Designing a minibinder against a GreA/GreB domain protein

The target is a Bacteroidota protein containing a transcription elongation factor GreA/GreB C-terminal domain.

Target sequence: MTTMTQKTYITLQGKATLEERLISLEKELKEIQEEKAVAYHASGDGWHDNPGWIQIGQIEERLSKEIVLMRQKLAQSVVIASKQRSSDRVQIGSIVRISQYHGTQVREMVLEIVGSGETNIAQKRLAYDTPLGAALINQEKGVSTTFEAPAGLVRIDILDISLTW

Starting binder sequence: QTELDKVIDLLDASGMFPFEAIDAMNDFKEKVDDDDDDVDEGLMPAFKKILKKYAGANKSYIGNLEDLADQVEDPKAKKFLLAIIKIIKSQ

Computed backbone of the complex, before any changes:
């Protein structure tokens, strides 16, 4: 069992977005629980072996776990001003120049790290809760770090941290 | 450089997808057509298989993908993202 407690750094807008998503998940769970009750009453002798019943139970369990994780994320949230920045370590609002290593290829890029739900392609803004964003938070200039993600093992060198483009 | 190219580059850099999926995205981006409602059908068998293989890992990033899809103005890129999101959510 892996237990990691990590602060969630968000803006006020980001927090509102997460709260809306939590409400949506709670509504979805309620609807699944109502569907479960209907299936129970409809299924007579065969309800224990009903593939629909099994699937409903699996969905309910997934939603319940997701809700617990979302509540923990919100409870551990630290709301920060989107303009409050430092160049000592990567934070939300930092502009970071990195080298990313993928197999034998290397790619240099400049990104602004932003709060949950604030990713933007045109402005090269990447949410901190993506694999790359999460690996960068709190790191210092000159650090090499690796992270494991759906992409596999990825290496990142932090070349510069700045407050402006 | 198209908005779809920029989307795929961002997905690649973010680490949200296995490189196998990124390679598949690059291979099939030429086949996404603004007028073709069958893009999901024509691209889907091999691409769906790759996405389904990693759907558990991708599921925690659905919010990021939905936010990205909301921002994308190019219909081709938006359709591509929505198809990916649909596949991941169906798992």
């Amino acid at each position: 069992m892996t237990t990691m407690t990590q602060k969630t750094y968000i803006t006020l807008q980001g927090k509102a977005t997460l709260e809306e998503r939590l409400i949506s998940l709670e509504k979805e769970l309620k609807e699944i629980q109502e569907e479960k009750a209907v299936a129970y009453h409809a299924s007579g002798d065969g309800w224990h072996d009903n593939p629909g019943w099994i699937q409903i139970g699996q969905i309910e369990e997934r939603l319940s776990k997701e809700i617990v994780l979302m509540r923990q994320k919100l409870a551990q949230s630290v709301v920060i001003a989107s303009k409050q920045r430092s160049s000592d370590r990567v934070q939300i609002g930092s502009i970071v120049r990195i080298s990313q290593y993928h197999g034998t290829q290397v790619r240099e890029m400049v990104l602004e790290i932003v709060g949950s739900g604030e990713t933007n392609i045109a402005q090269k803004r990447l949410a901190y809760d993506t694999p790359l964003g999460a690996a960068l938070i709190n790191q210092e200039k000159g650090v090499s770090t690796t992270f494991e993600a759906p992409a596999g093992l990825v290496r990142i060198d932090i070349l510069d941290i700045s407050l402006t483009w | 450089q198209t908005e779809l190219d920029k989307v795929i580059d961002l997905l690649d850099a973010s680490g949200m997808f296995p490189f196998e999926a990124i390679d598949a995205m690059n291979d099939f981006k030429e086949k996404v057509d603004d007028d073709d409602d069958d893009v999901d059908e024509g691209l889907m068998p091999a691409f769906k298989k790759i996405l389904k293989k990693y759907a558990g890992a991708n599921k925690s990033y659905i919010g990021n993908l939905e936010d990205l899809a909301d921002q994308v103005e190019d219909p081709k890129a938006k359709k591509f993202l929505l198809a990916i999101i649909k596949i991941i959510k169906s798992q």

Every structure and binding effect described here is a computed prediction, not a measurement.

The first candidate, M16->R/D67->E, is predicted to bind far worse than the starting design, our initial template. Binder M16 lies against the target's T130 and P131, and binder D67 against its G117. After the substitutions, no reliable binding arrangement emerges. A charged arginine may suit the proline surface poorly, but the longer acid at 67 could also be responsible.

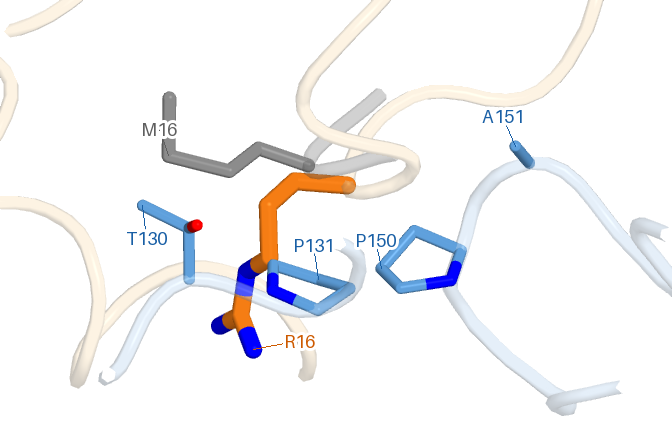
M16->R overlaid on the template's pose near target T130, P131, P150 and A151, with the old side chain gray, the new one orange and target residues blue. Dashes in these pictures mark polar contacts in a single prediction; the text follows the consensus of the predictions, so the two can differ.

F17->A/K59->L comes out far behind in the prediction. Binder F17 only grazes the target's P150 and A151, and binder K59 makes no consistent contact, yet the candidate cannot be placed with confidence. The contacts do not explain this.

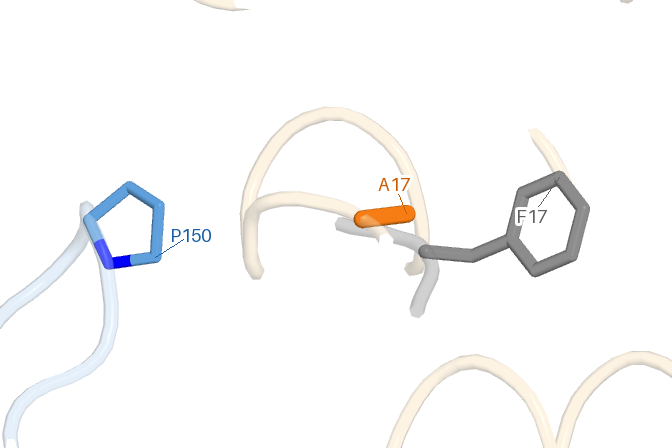
F17->A beside target P150.

V7->T/S60->P outperforms the template in silico. Threonine, shaped like valine but carrying a hydroxyl, keeps position 7 in the binder's first helix against the target's I121. Position 60, in a loop, makes no lasting target contact before or after, while nearby binder N64 gains a contact with target T130. Proline may stiffen that loop, though the two effects cannot be separated. This candidate becomes the template.

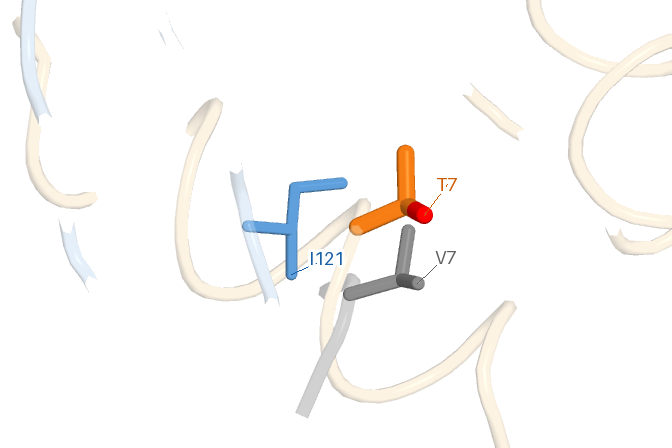
V7->T beside target I121.

K6->N/L10->A is predicted to weaken binding greatly. Both original residues extend from the binder's first helix onto the target's I121, and with shorter side chains the model finds no dependable complex. A likely reason is the loss of hydrocarbon surface around that isoleucine, to which even lysine contributes through its long stem.

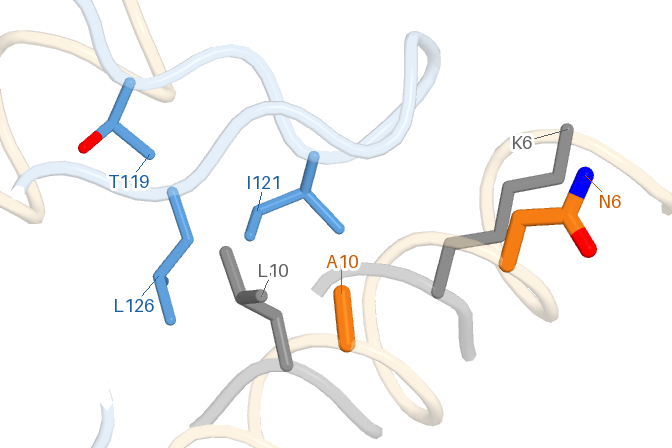
K6->N/L10->A with target T119, I121 and L126.

L68->M is predicted to strengthen binding. From the binder's fourth helix, leucine touches the target's I121, whereas methionine reaches T119 as well. Binder L10 also gains a contact with target L126. This is a lone substitution, so the credit belongs to methionine, whose flexible, unbranched chain probably fits the space better. M68 joins the template.

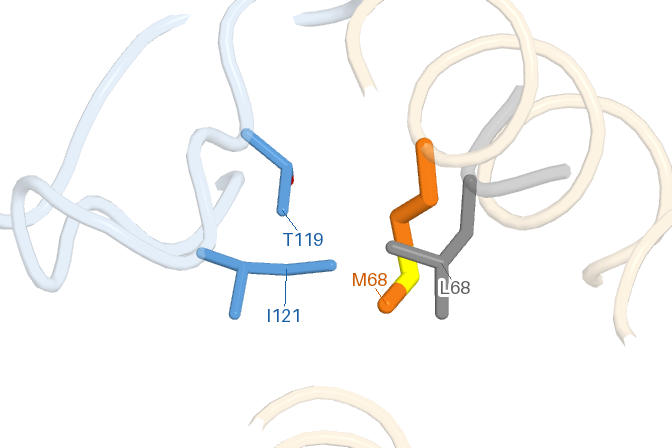
L68->M with target T119 and I121.

T7->I underperforms in silico. Isoleucine rests on the target's I121 just as threonine does, so the contacts offer no explanation. Evidently, making this position more hydrophobic is not enough, and the template keeps T7.

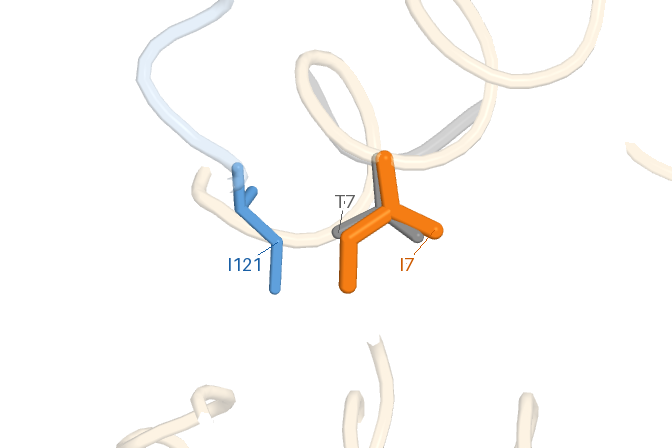
T7->I beside target I121, with the template overlaid on the candidate's pose.

With Y61->V/D67->L, the binder is predicted to bind much worse. In the template, the loop residue Y61 covers the target's T130, P131 and P150. Binder D67 by now forms salt bridges with target R21 and K73 and hydrogen-bonds to the backbone of G117. Valine lacks the broad ring and leucine lacks the charge, and either loss could explain why no credible complex is found.

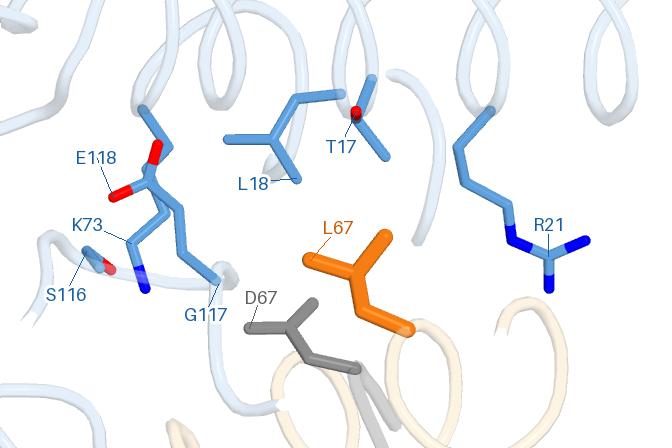
D67->L among target residues including R21, K73 and G117.

S14->A/M68->V comes out behind in the prediction. Binder position 14 keeps its hydrogen bond to the target's L132, which runs between backbones and needs no serine hydroxyl. Valine at 68 still touches target I121 but no longer reaches T119. The shorter reach is a plausible cause, although alanine may contribute.

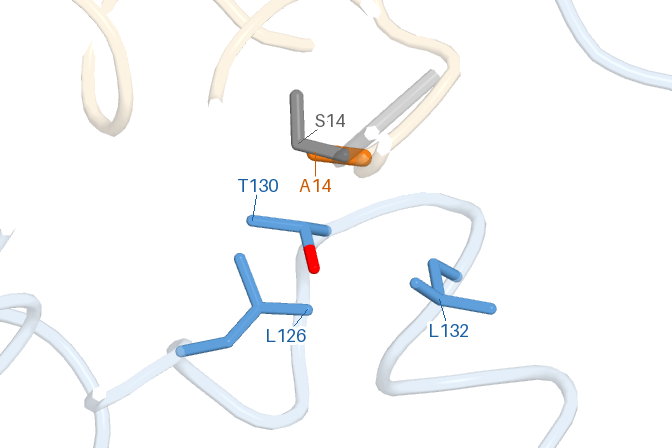
S14->A with target L126, T130 and L132.

M68->F/D70->S is predicted to bind worse. Phenylalanine meets the target's T119 but loses I121, and serine gives up the faint contact between binder D70 and target R21. Of the residues tried at 68, only methionine spans T119 and I121, which may be its advantage. The change at 70 leaves that inference uncertain.

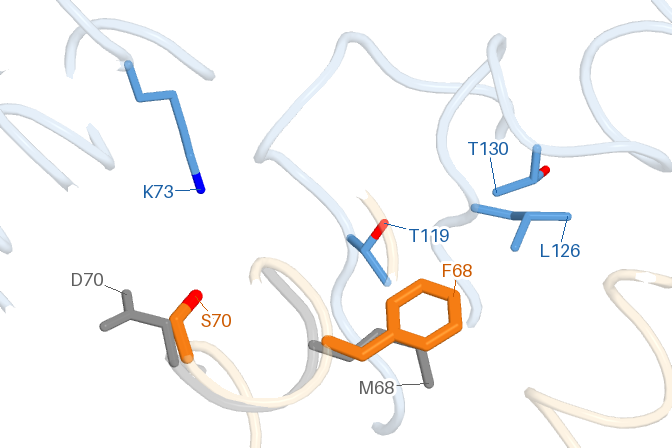
M68->F/D70->S near target K73, T119, L126 and T130, with the template overlaid on the candidate's pose.

N64->R/Q71->W underperforms by a wide margin in silico. Both positions lie on the binder's fourth helix, where N64 touches the target's T130 and Q71 hydrogen-bonds to its N120. The candidate has no trustworthy bound position. Replacing these amides with much larger side chains may crowd the helix away from the target.

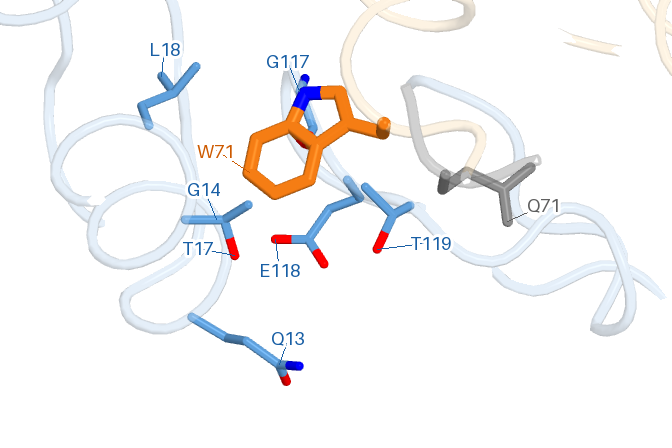
Q71->W among target residues including G117, E118 and T119.

For P18->F/F19->H, the prediction is much weaker binding. Binder P18 sits against the target's P150, and F19, at the start of the second helix, against its H102. With the new residues, the model settles on no convincing arrangement. Removing proline may loosen the binder's loop, and histidine offers a smaller, more polar ring than phenylalanine. Either could matter.

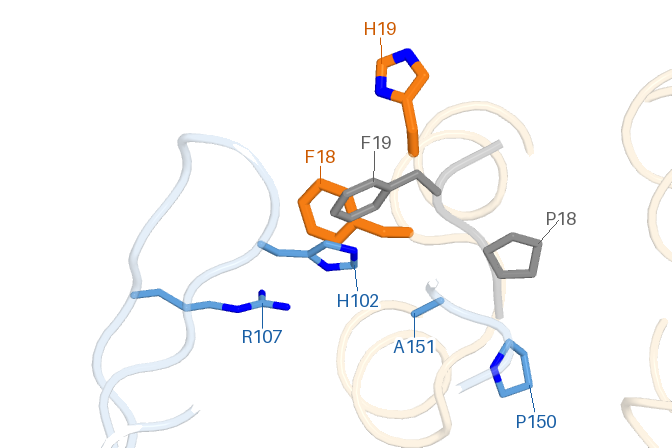
P18->F/F19->H overlaid on the template's pose near target H102, R107, P150 and A151.

A57->Y leaves predicted binding about the same. In the binder's third helix, alanine touches the target's P150, and tyrosine adds A149. Binder S14, M16 and Y54 pick up contacts too. However, binder G15 loses its backbone hydrogen bond to target A151, and binder Y61 leaves P150. The gains and losses seem to cancel, and the template retains A57.

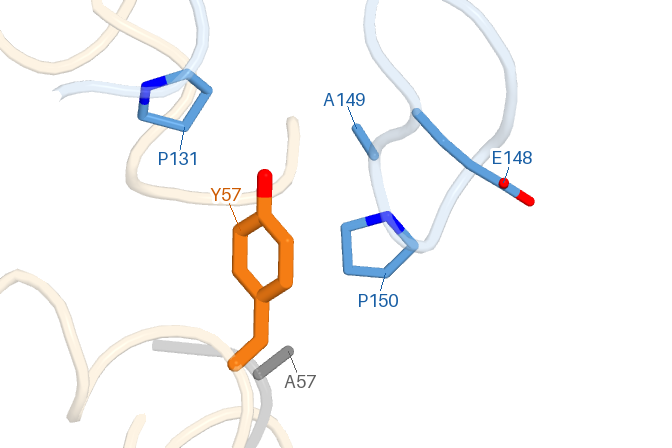
A57->Y with target P131, E148, A149 and P150.

S14->L is predicted to weaken binding sharply. Leucine, at the end of the binder's first helix, presses on the target's L126, T130 and L132, but serine's backbone hydrogen bond to L132 disappears. Binder D67 also loses its hydrogen bond to target G117, while binder D12 gains one to target H102. Since alanine preserves the L132 bond, bulk probably holds the backbones apart. Added hydrophobic contact can cost more than it brings.

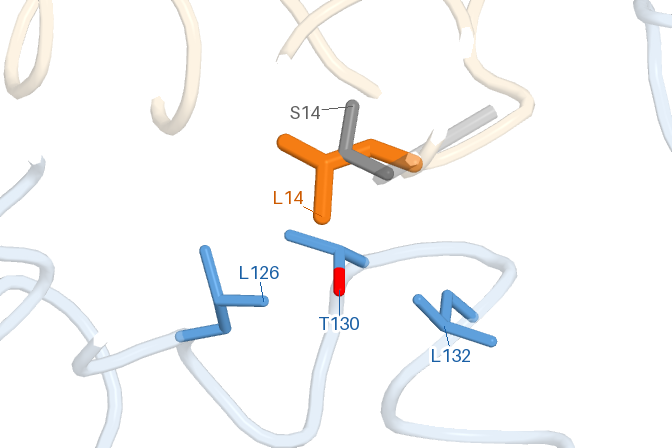
S14->L with target L126, T130 and L132.

T7->F/F17->M comes out ahead in the prediction. Phenylalanine takes over the contact with the target's I121, and methionine, like the ring it replaces, only brushes target P150 and A151. Elsewhere, binder S14 gains target L126, binder M16 gains target T130, and binder Q71 hydrogen-bonds to the backbone of I121, while binder D67 leaves G117. Given the isoleucine result, any benefit at 7 may depend on shape more than hydrophobicity, but M17 could equally be responsible. Both substitutions enter the template.

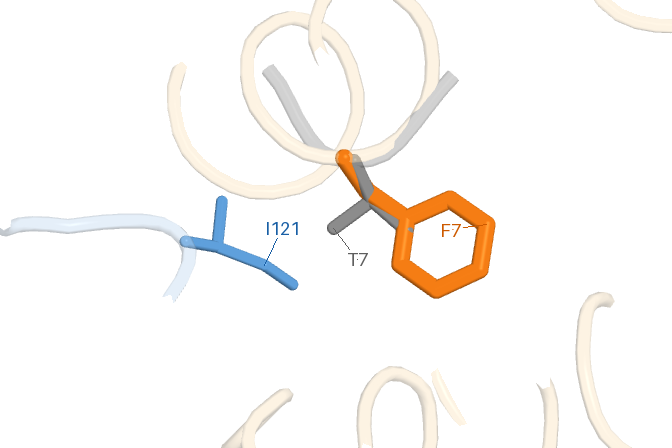
T7->F beside target I121.

N58->D/D70->E is predicted to bind far worse. Binder N58 has no regular partner on the target, and binder D70 scarcely reaches the target's R21. Both substitutions look mild, yet the complex can no longer be modelled reliably, and the contacts do not say why.

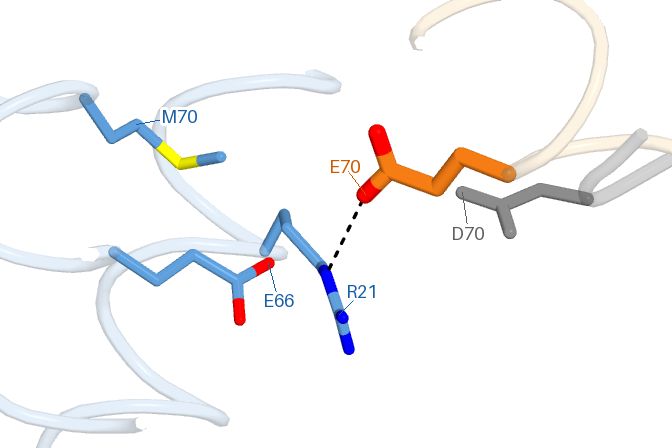
D70->E with target R21, E66 and M70.

A13->R/F19->P falls far behind in the prediction. Arginine keeps the binder's backbone hydrogen bond to the target's Q100 and the contact with its M109, but brings a positive charge close to target R107. Proline at 19 touches target A151 in place of H102, and binder Q71 no longer rests against target I121. Charge repulsion and the lost aromatic contact are both reasonable explanations.

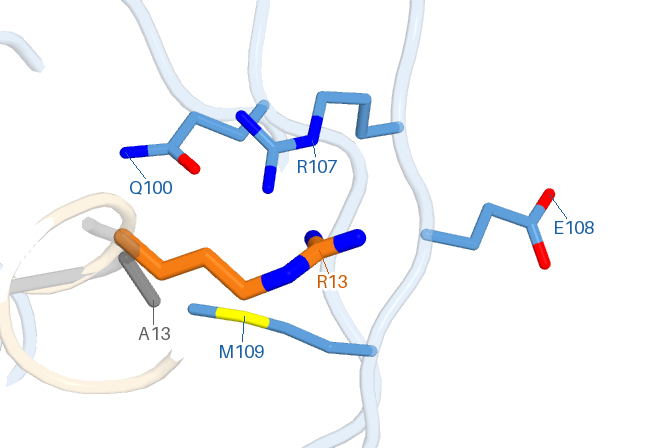
A13->R with target Q100, R107, E108 and M109.

L10->R/D67->N is predicted to weaken binding severely, and no convincing complex remains. Binder L10 nestles against the target's I121 and L126, a nonpolar site that probably tolerates a charge poorly. Asparagine also lacks the charge behind binder D67's salt bridge with target K73. The template stays as it is.

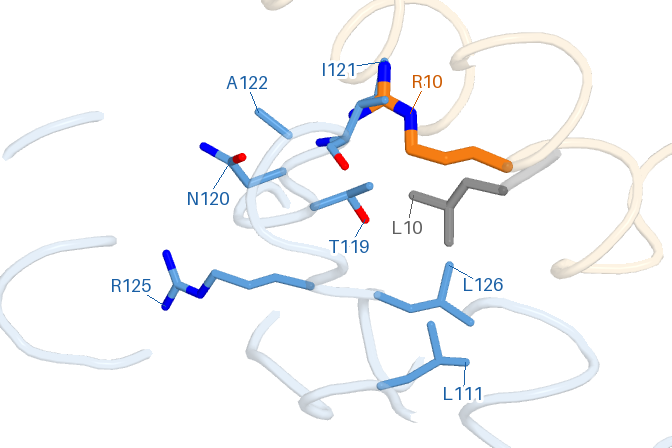
L10->R overlaid on the template's pose among target residues including I121, R125 and L126.

The best design overall is the template reached with T7->F/F17->M. Relative to the start it carries V7->F/F17->M/S60->P/L68->M. It is predicted to bind far better than the starting design, and its interface is modelled with confidence.

Final binder sequence: QTELDKFIDLLDASGMMPFEAIDAMNDFKEKVDDDDDDVDEGLMPAFKKILKKYAGANKPYIGNLEDMADQVEDPKAKKFLLAIIKIIKSQ

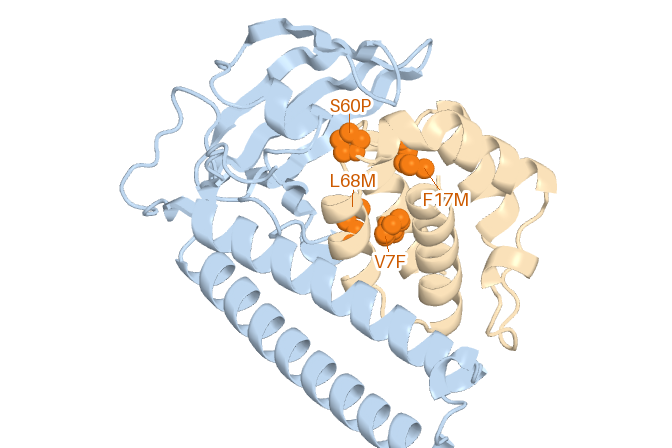
The whole final complex, with the target pale blue, the binder pale orange and side chains that differ from the start as orange spheres.

The predictions favor a binder that surrounds the target's I121 with well-fitted nonpolar side chains: F7, L10 reaching also to L126, and M68 reaching also to T119. Methionine at 68 is the only gain traced to a single substitution. They also favor a close backbone approach, with small binder residues A13, S14 and G15 hydrogen-bonding to target Q100, L132 and A151, respectively. Binder M16, P18 and Y61 supply nonpolar or aromatic cover for the target's P131 and P150, and binder F19 sets a ring against target H102. The polar contacts to keep are the salt bridges from binder D12 and D67 to target R107 and K73, and the amides of binder N64 and Q71 near target T130 and T119.

The clearest things to avoid, according to the predictions, are bulk at binder position 14 and isoleucine at 7. The evidence from paired substitutions is less certain, but it argues against positive charge at 10, 13 or 16, against shrinking L10 or Y61, against large side chains at 64 and 71, and against replacing F19 or D67.